A nanobody against a charged helical face of a Thioalkalivibrio transporter protein

The target is a peptide ABC transporter substrate-binding protein from Thioalkalivibrio, or possibly one domain of it. The site is mostly helical and poses a mixed problem: acidic and basic side chains crowd together, with small nonpolar patches between them. A binder has to pair its charges correctly while fitting greasy side chains into modest spaces.

Target sequence: MIKESDWKRFSRLKETALDRYCERALADCRATMEQEDRSNHERFLDLYQQLNEANERLAFIFDRHARSKALDQFRCMRHDGLIEDAELEGFTTEFVEKTRPRGP

Starting nanobody: EVQLQASGGGLVQAGGSLRLSCAASGRTDGNYIMAWFRQAPGKEREFVTAISLRNRRTSYTDSVKGRFTISRDNAKNTVYLEMNSLKPEDTAVYYCATSSSVLLATANLEEVMDYWGQGTQVTVSS

Structure prediction before any mutation:
Amino acid sequence: MIKESDWKRFSRLKETALDRYCERALADCRATMEQEDRSNHERFLDLYQQLNEANERLAFIFDRHARSKALDQFRCMRHDGLIEDAELEGFTTEFVEKTRPRGP
Amino acid sequence: EVQLQASGGGLVQAGGSLRLSCAASGRTDGNYIMAWFRQAPGKEREFVTAISLRNRRTSYTDSVKGRFTISRDNAKNTVYLEMNSLKPEDTAVYYCATSSSVLLATANLEEVMDYWGQGTQVTVSS
């Protein structure tokens, strides 16, 4: 059972993490548009594929806002570098340990 | 689990070329990007280049742009690094790594890597 304080912190950070994810996805798109050695058609198709893949990962991490999803979603957000170490302060020790990304 | 085998290093004269390979084995269906990092003696490990395994996106650190090319052969689960116009400053152990993360524009790509190869030595003499 997720504690209410952890749920509220998670919910706020989830919004921030989603925006960070999208910012990075848009940065990847800009890099593709700048590849001058590819035709306009190639870059158009590359962006389409790129955004589809990014959106599938986005959905995997962020879809459904429910307490039952919180631990897995936060683990993925930490794994993808969307949560800063300082932002872990204020969560219970149990929540931080349960959401640790898989190690090497 | 995933094992990565980096190979192709060696000794080469400045201006020369080398081709590195990183072969992945095991459960590779969760790998979405592969990247090369390098570590020179006495220095921090640094990002060199990365490639998406699912689309055509690549990224390069500025010091290797135009000289290094990353490519992939998905049928062989292998990523290649063609290194041309090598400089003594390119001397390092080169590591390949893979991740289930999909975005290359991550602030610290090294920290999102799930699996690492052992590395292969590249030495560029004057």

Numbering runs sequentially along each chain. Structures and outcomes alike are computed: the effects on binding are predictions made from modelled interfaces, not measurements.

In the starting model, the nanobody's CDR2 arginines R56 and R57 form salt bridges with the target's D46 and D28. Its CDR3 places L103 against the target's Y21, R24 and A25, while D114 hydrogen-bonds to the target's H79. The backbones of L104 and A105 both hydrogen-bond to the target's D28.

1. The first mutation is A107P, in CDR3. A107 makes no lasting contact with the target. With proline there, the modelled interaction gets stronger, and A107P is carried forward. P107 now rests against the target's R24, although binder R57 loses a hydrogen bond to the backbone of D28. The added nonpolar contact is a plausible reason for the gain.

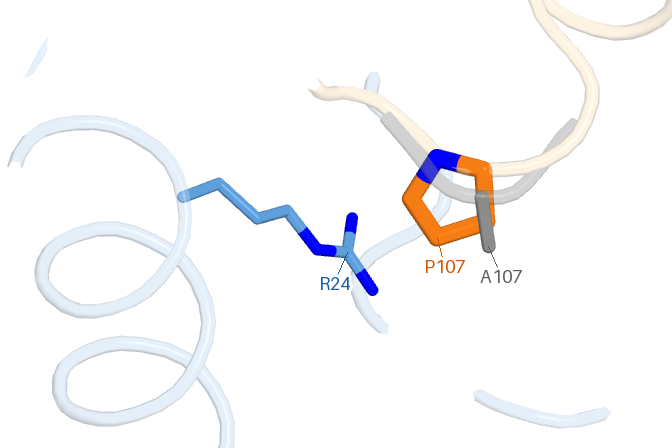
A107P in close-up, with the old side chain in gray, the new one in orange and the target's R24 in blue. Here and below, any dashes link polar atoms that lie close in one sampled model; only those that persist from model to model count as bonds in the text.

2. The next mutant carries A105L, also in CDR3. A105 sits against the target's R24, and its backbone hydrogen-bonds to D28. Computed binding goes down sharply, so A105 stays. The model gives no reliable placement for L105, which leaves no new contacts to interpret. Leucine is much larger than alanine, and the likely problem is a lack of room.

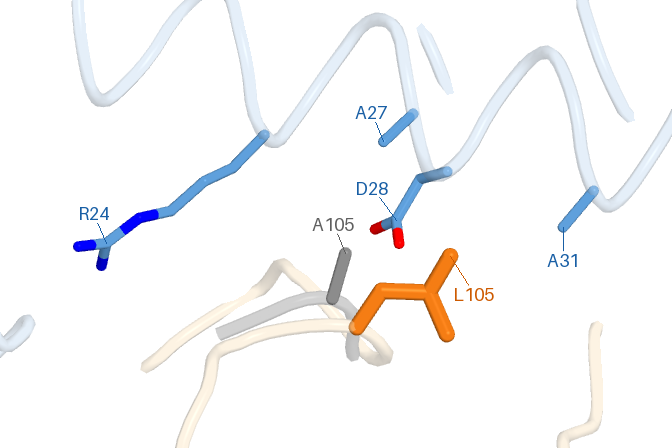
A105L in close-up, with the target's R24, A27, D28 and A31.

3. S101Y replaces a small polar CDR3 residue that only grazes the target's R57, H79 and D80. The mutation is expected to reduce affinity by a large margin and is dropped. Y101 does gain a hydrogen bond to the target's R24 and contact with D80. Meanwhile binder R56 loses its packing against R38 and D46, and V102 loses E53. Tyrosine's bulk may disturb these neighbours.

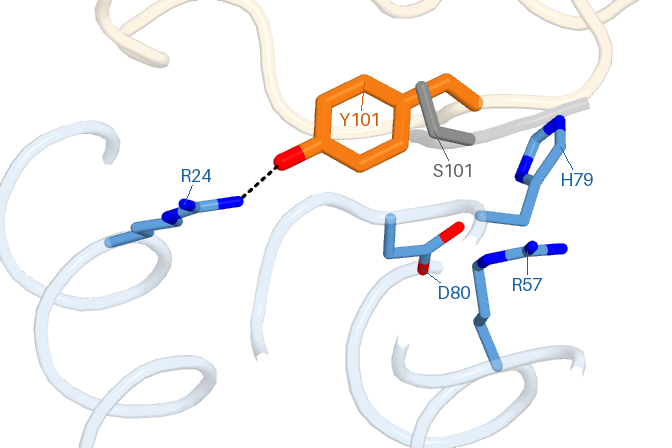
S101Y in close-up, with the target's R24, R57, H79 and D80.

4. L103R changes the CDR3 leucine that lies against the target's Y21, R24 and A25. The modelled interaction gets much weaker, and L103 is kept. No dependable pose emerges for R103, so its contacts cannot be read. A charged side chain is probably a poor substitute for a nonpolar one here.

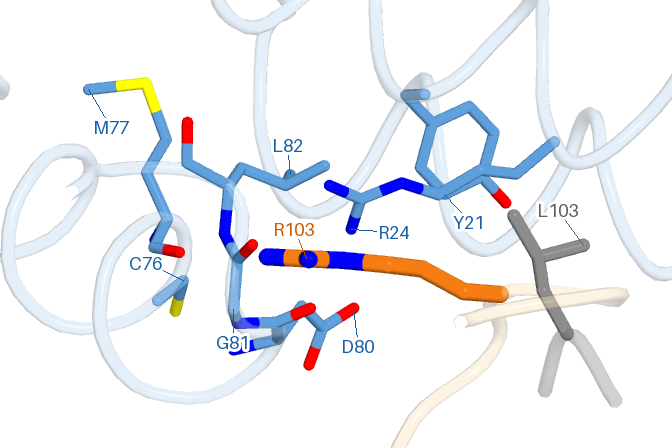
L103R laid onto the earlier design's pose, with the target's Y21, R24, C76, M77, D80, G81 and L82.

5. L103F keeps the same position nonpolar but makes it aromatic and larger. The residue being replaced still touches Y21, R24 and A25 on the target. Computed binding again falls steeply, and the best design so far is unchanged. The model does not settle on a credible interface, so the contacts offer no explanation. Since phenylalanine is also nonpolar, size or shape may be at fault.

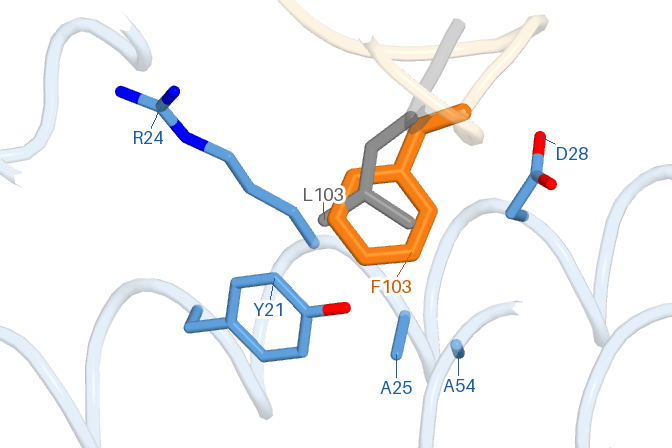
L103F in close-up, with the target's Y21, R24, A25, D28 and A54.

6. L103M + L104W alters two neighbouring CDR3 leucines. L103 has the contacts just described, while L104 meets the target's D28 through a backbone hydrogen bond. The double mutant is predicted to bind far less well and is not carried forward. Neither new side chain is placed with confidence. The pair alone cannot show which mutation does the harm.

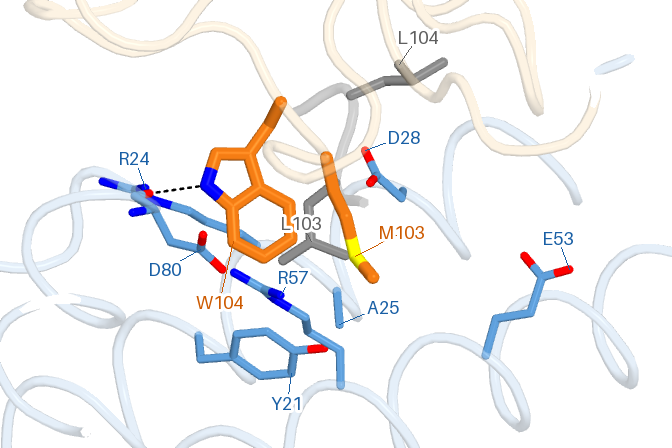
L103M + L104W in close-up, with the target's Y21, R24, A25, D28, E53, R57 and D80.

7. R56K + S99R pairs a CDR2 mutation with one in CDR3. Binder R56 packs against the target's R38 and D46, with a backbone hydrogen bond to R38, while S99 lies only at the edge of H79. This mutant is expected to have greatly reduced affinity, so both original residues remain. K56 keeps the positive charge but no lasting contact. R99 hydrogen-bonds to the backbone of D80, and S101 bonds to D80 too, yet V102 loses E53 and V112 loses D80. The lost contacts may outweigh the new ones, but the two mutations cannot be separated.

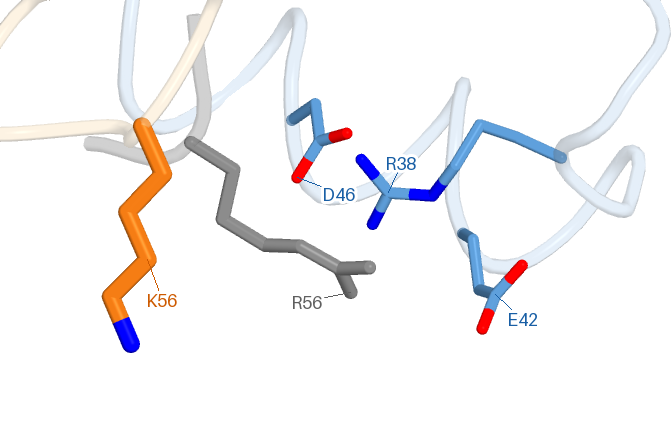
R56K in close-up, with the target's R38, E42 and D46.

8. R57H + L103F joins CDR2 and CDR3. Binder R57 forms a salt bridge with the target's D28 and packs against D28 and Q50; L103 contacts Y21, R24 and A25. The modelled interaction weakens severely, and neither mutation is kept. H57 hydrogen-bonds to D28 and T32, and F103 touches all of L103's partners plus A54. Elsewhere, R54 loses packing against E53, N55 loses its hydrogen bond to E53, and R56 loses D46. Local contacts therefore look adequate, and the disturbed CDR2 neighbours are the likelier clue.

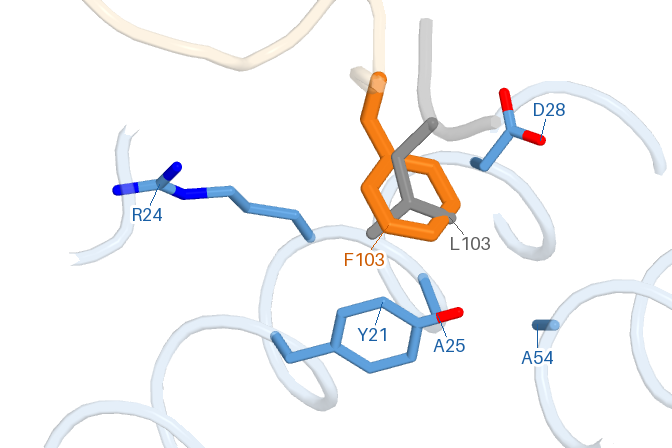
L103F in close-up, with the target's Y21, R24, A25, D28 and A54.

9. S52R + V102A again spans the two loops. S52 just reaches the target's E53, whereas V102 packs against E53 and R57. Computed binding drops heavily, leaving the best design so far in place. R52 makes a salt bridge with E53, and binder R54 gains one as well, but A102 has no lasting contact. N55 also loses its hydrogen bond to E53. Losing V102's nonpolar bulk may matter, though the pairing prevents a firm assignment.

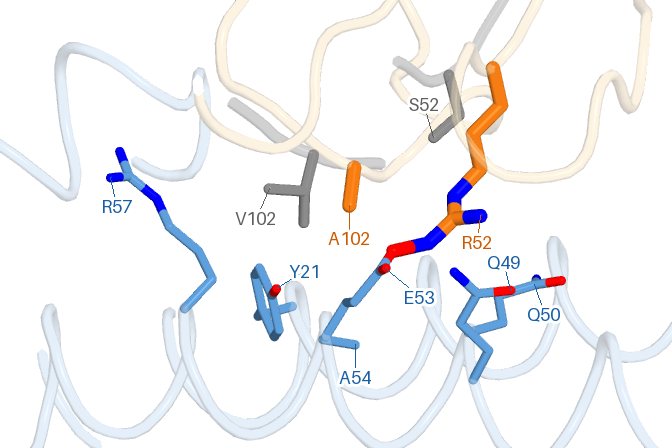
S52R + V102A in close-up, with the target's Y21, Q49, Q50, E53, A54 and R57.

10. L104W now appears alone. L104's recorded contact is its backbone hydrogen bond to the target's D28. The mutant is predicted to bind far worse, so leucine remains. W104 keeps that backbone bond, and the one listed loss is R56's packing against R38. These contacts do not explain so large a drop; tryptophan's extra size is a possible cause.

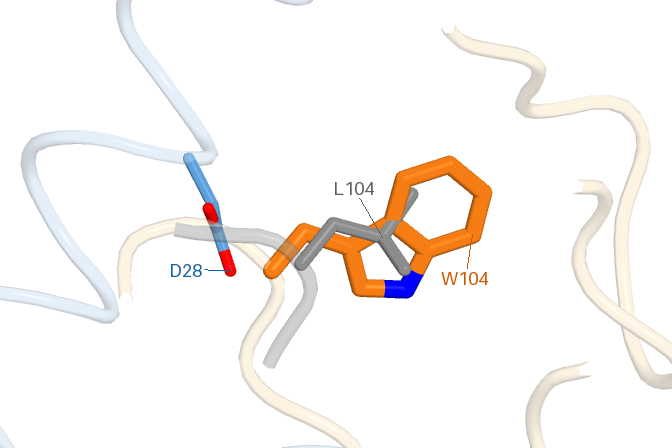
L104W in close-up, with the target's D28.

11. S101V returns to the CDR3 serine at the fringe of the target's R57, H79 and D80. This mutation is expected to enhance affinity, and it joins A107P in the best design so far. V101 packs against D80, and neighbouring S100 gains a hydrogen bond to H79. Valine probably adds nonpolar contact without the bulk of tyrosine.

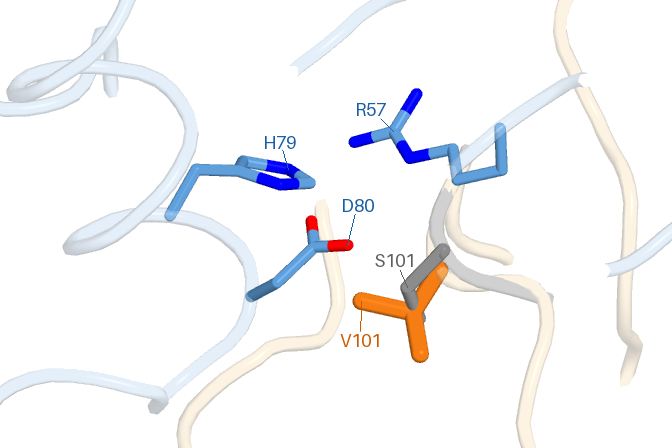
S101V in close-up, with the target's R57, H79 and D80.

12. S99D places an acid where serine only brushes the target's H79. The modelled interaction becomes much weaker, and S99 is retained. D99 hydrogen-bonds to H79, but S100 loses its own bond to that histidine. N55 also gives up contact with Q50, and binder R57 gives up packing against D28. The new bond seems to replace an existing one rather than add to it, which only partly accounts for the size of the fall.

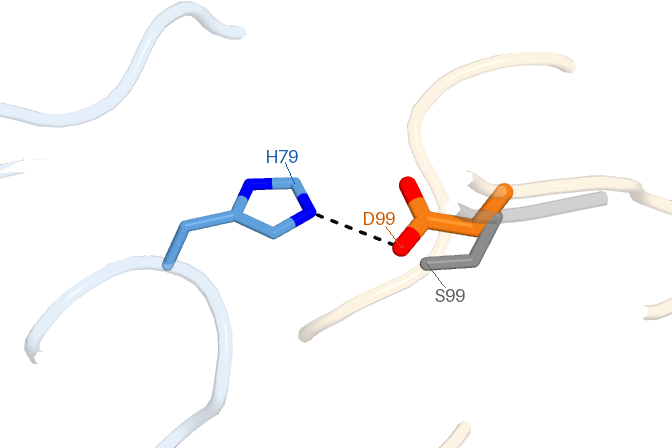
S99D in close-up, with the target's H79.

13. S100D changes the serine that hydrogen-bonds to the target's H79. Computed binding goes down, plainly but less drastically than with S99D, and the mutation is set aside. D100 keeps the bond to H79 and adds a salt bridge with the target's R57. It also sits close to D80, another acid, and repulsion there may cancel the benefit.

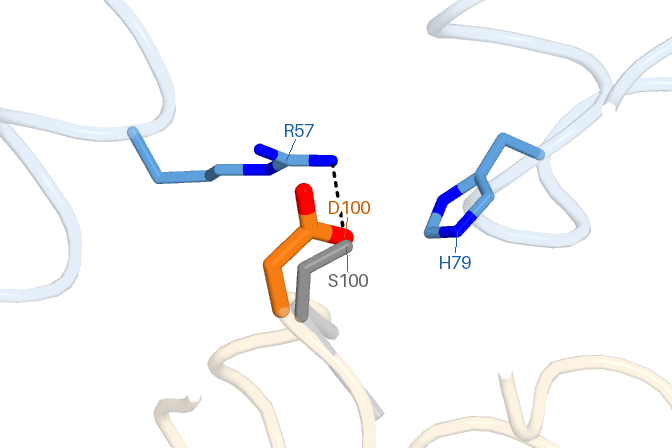
S100D in close-up, with the target's R57 and H79.

14. D114Q removes a negative charge from CDR3. D114 both hydrogen-bonds to the target's H79 and packs against it. The mutant is predicted to bind less well, so the aspartate stays. Q114 still packs against H79 but no longer hydrogen-bonds to it, and binder R57 loses packing against D28. Losing the acidic partner for H79 is a likely contributor.

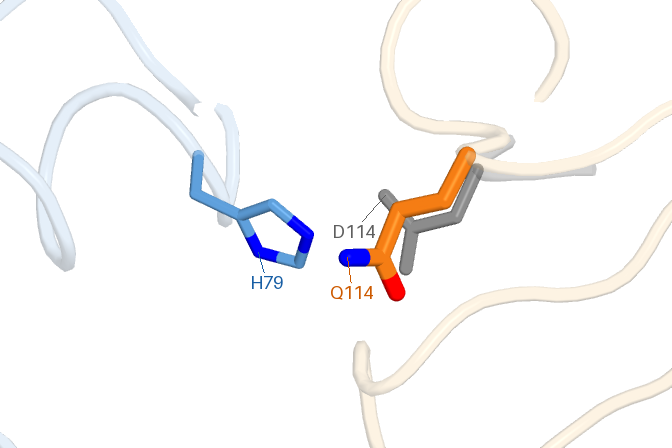
D114Q in close-up, with the target's H79.

15. L103E puts an acid at the leucine that touches the target's Y21, R24 and A25. Affinity is expected to fall by a wide margin, and L103 survives again. The interface is not modelled reliably, so no new contacts can be claimed. A negative charge might have suited R24, but it probably does not repay the loss of a nonpolar side chain.

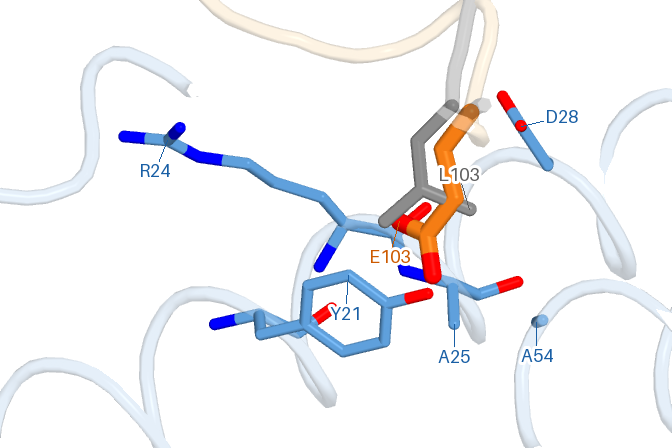
L103E laid onto the earlier design's pose, with the target's Y21, R24, A25, D28 and A54.

16. R56T + R57L removes both CDR2 arginines that form salt bridges, R56 with the target's D46 and R57 with D28. Computed binding is essentially unchanged, and the best design so far stands. T56 packs against D46 and makes a backbone hydrogen bond to Q35; L57 packs against D28 and A31. R54 loses a backbone bond to Q49, and N55 loses packing against Q49 and Q50. The new contacts may compensate, but the individual effects remain hidden.

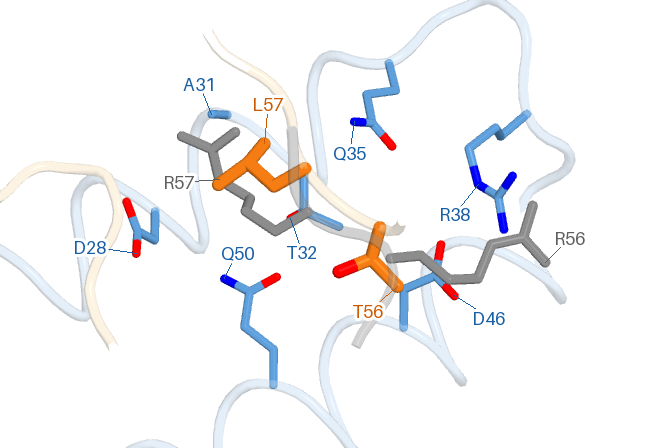
R56T + R57L in close-up, with the target's D28, A31, T32, Q35, R38, D46 and Q50.

17. Y32H + R57L combines CDR1 and CDR2. Y32 has no lasting contact, while binder R57 holds its salt bridge to the target's D28. The modelled interaction gets stronger, and both mutations are carried forward. H32 hydrogen-bonds to E53 and packs against it, while L57 keeps packing against D28. S100 loses its bond to H79. The new polar contact with E53 is a reasonable explanation, but neither mutation is tested alone.

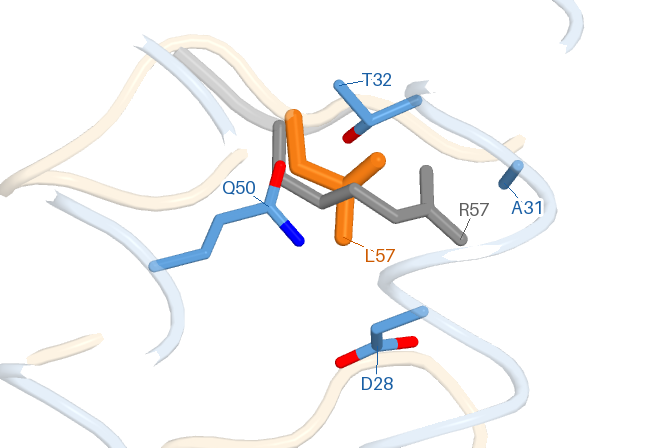
R57L in close-up, with the target's D28, A31, T32 and Q50.

18. D114Y exchanges the acid beside the target's H79 for a large aromatic residue. Computed binding goes down, and D114 is kept. Y114 hydrogen-bonds to the backbone of H79 and packs against H79, G103 and P104, while H32 loses packing against E53. The wider contact evidently does not make up for what is lost, perhaps including the acid's pairing with H79.

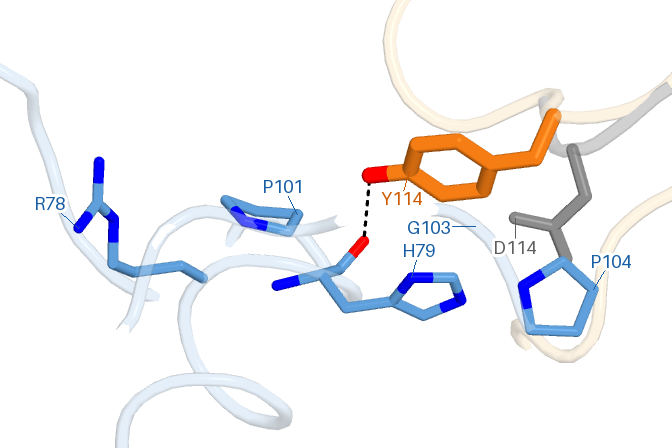
D114Y in close-up, with the target's R78, H79, P101, G103 and P104.

The overall best design is the one carrying A107P, S101V, Y32H and R57L, with predicted binding far better than the start.

Final nanobody: EVQLQASGGGLVQAGGSLRLSCAASGRTDGNHIMAWFRQAPGKEREFVTAISLRNRLTSYTDSVKGRFTISRDNAKNTVYLEMNSLKPEDTAVYYCATSSVVLLATPNLEEVMDYWGQGTQVTVSS

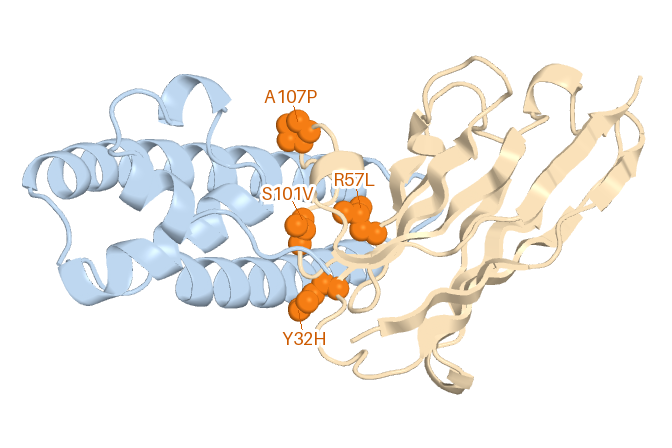
The whole final complex, with the target in pale blue, the binder in pale orange and the side chains that differ from the start as orange spheres.

What the predictions favor for this target is a compact, nonpolar CDR3 centre framed by well-placed polar contacts. Leucine at binder position 103 suits the surface around the target's Y21, R24 and A25: arginine, glutamate and phenylalanine each fare far worse alone, and methionine fails in a pair. At 104, leucine is favored over tryptophan, and at 105 alanine over leucine. Position 101 gains from valine but not tyrosine, and proline is favored at 107. An aspartate at 114 suits H79 better than glutamine or tyrosine, whereas new acids at 99 or 100 are unfavorable.

In CDR2, a salt bridge to D28 does not appear essential, because leucine at 57 is tolerated in one pair and belongs to an improved one. Histidine at 32 offers a promising contact with E53, though its share of that gain is unresolved. The roles of R56 and V102 are also uncertain, since both change only in combination. The main things to avoid are bulk in the tight parts of CDR3, charge at position 103, and any new contact that costs the interface its existing ones.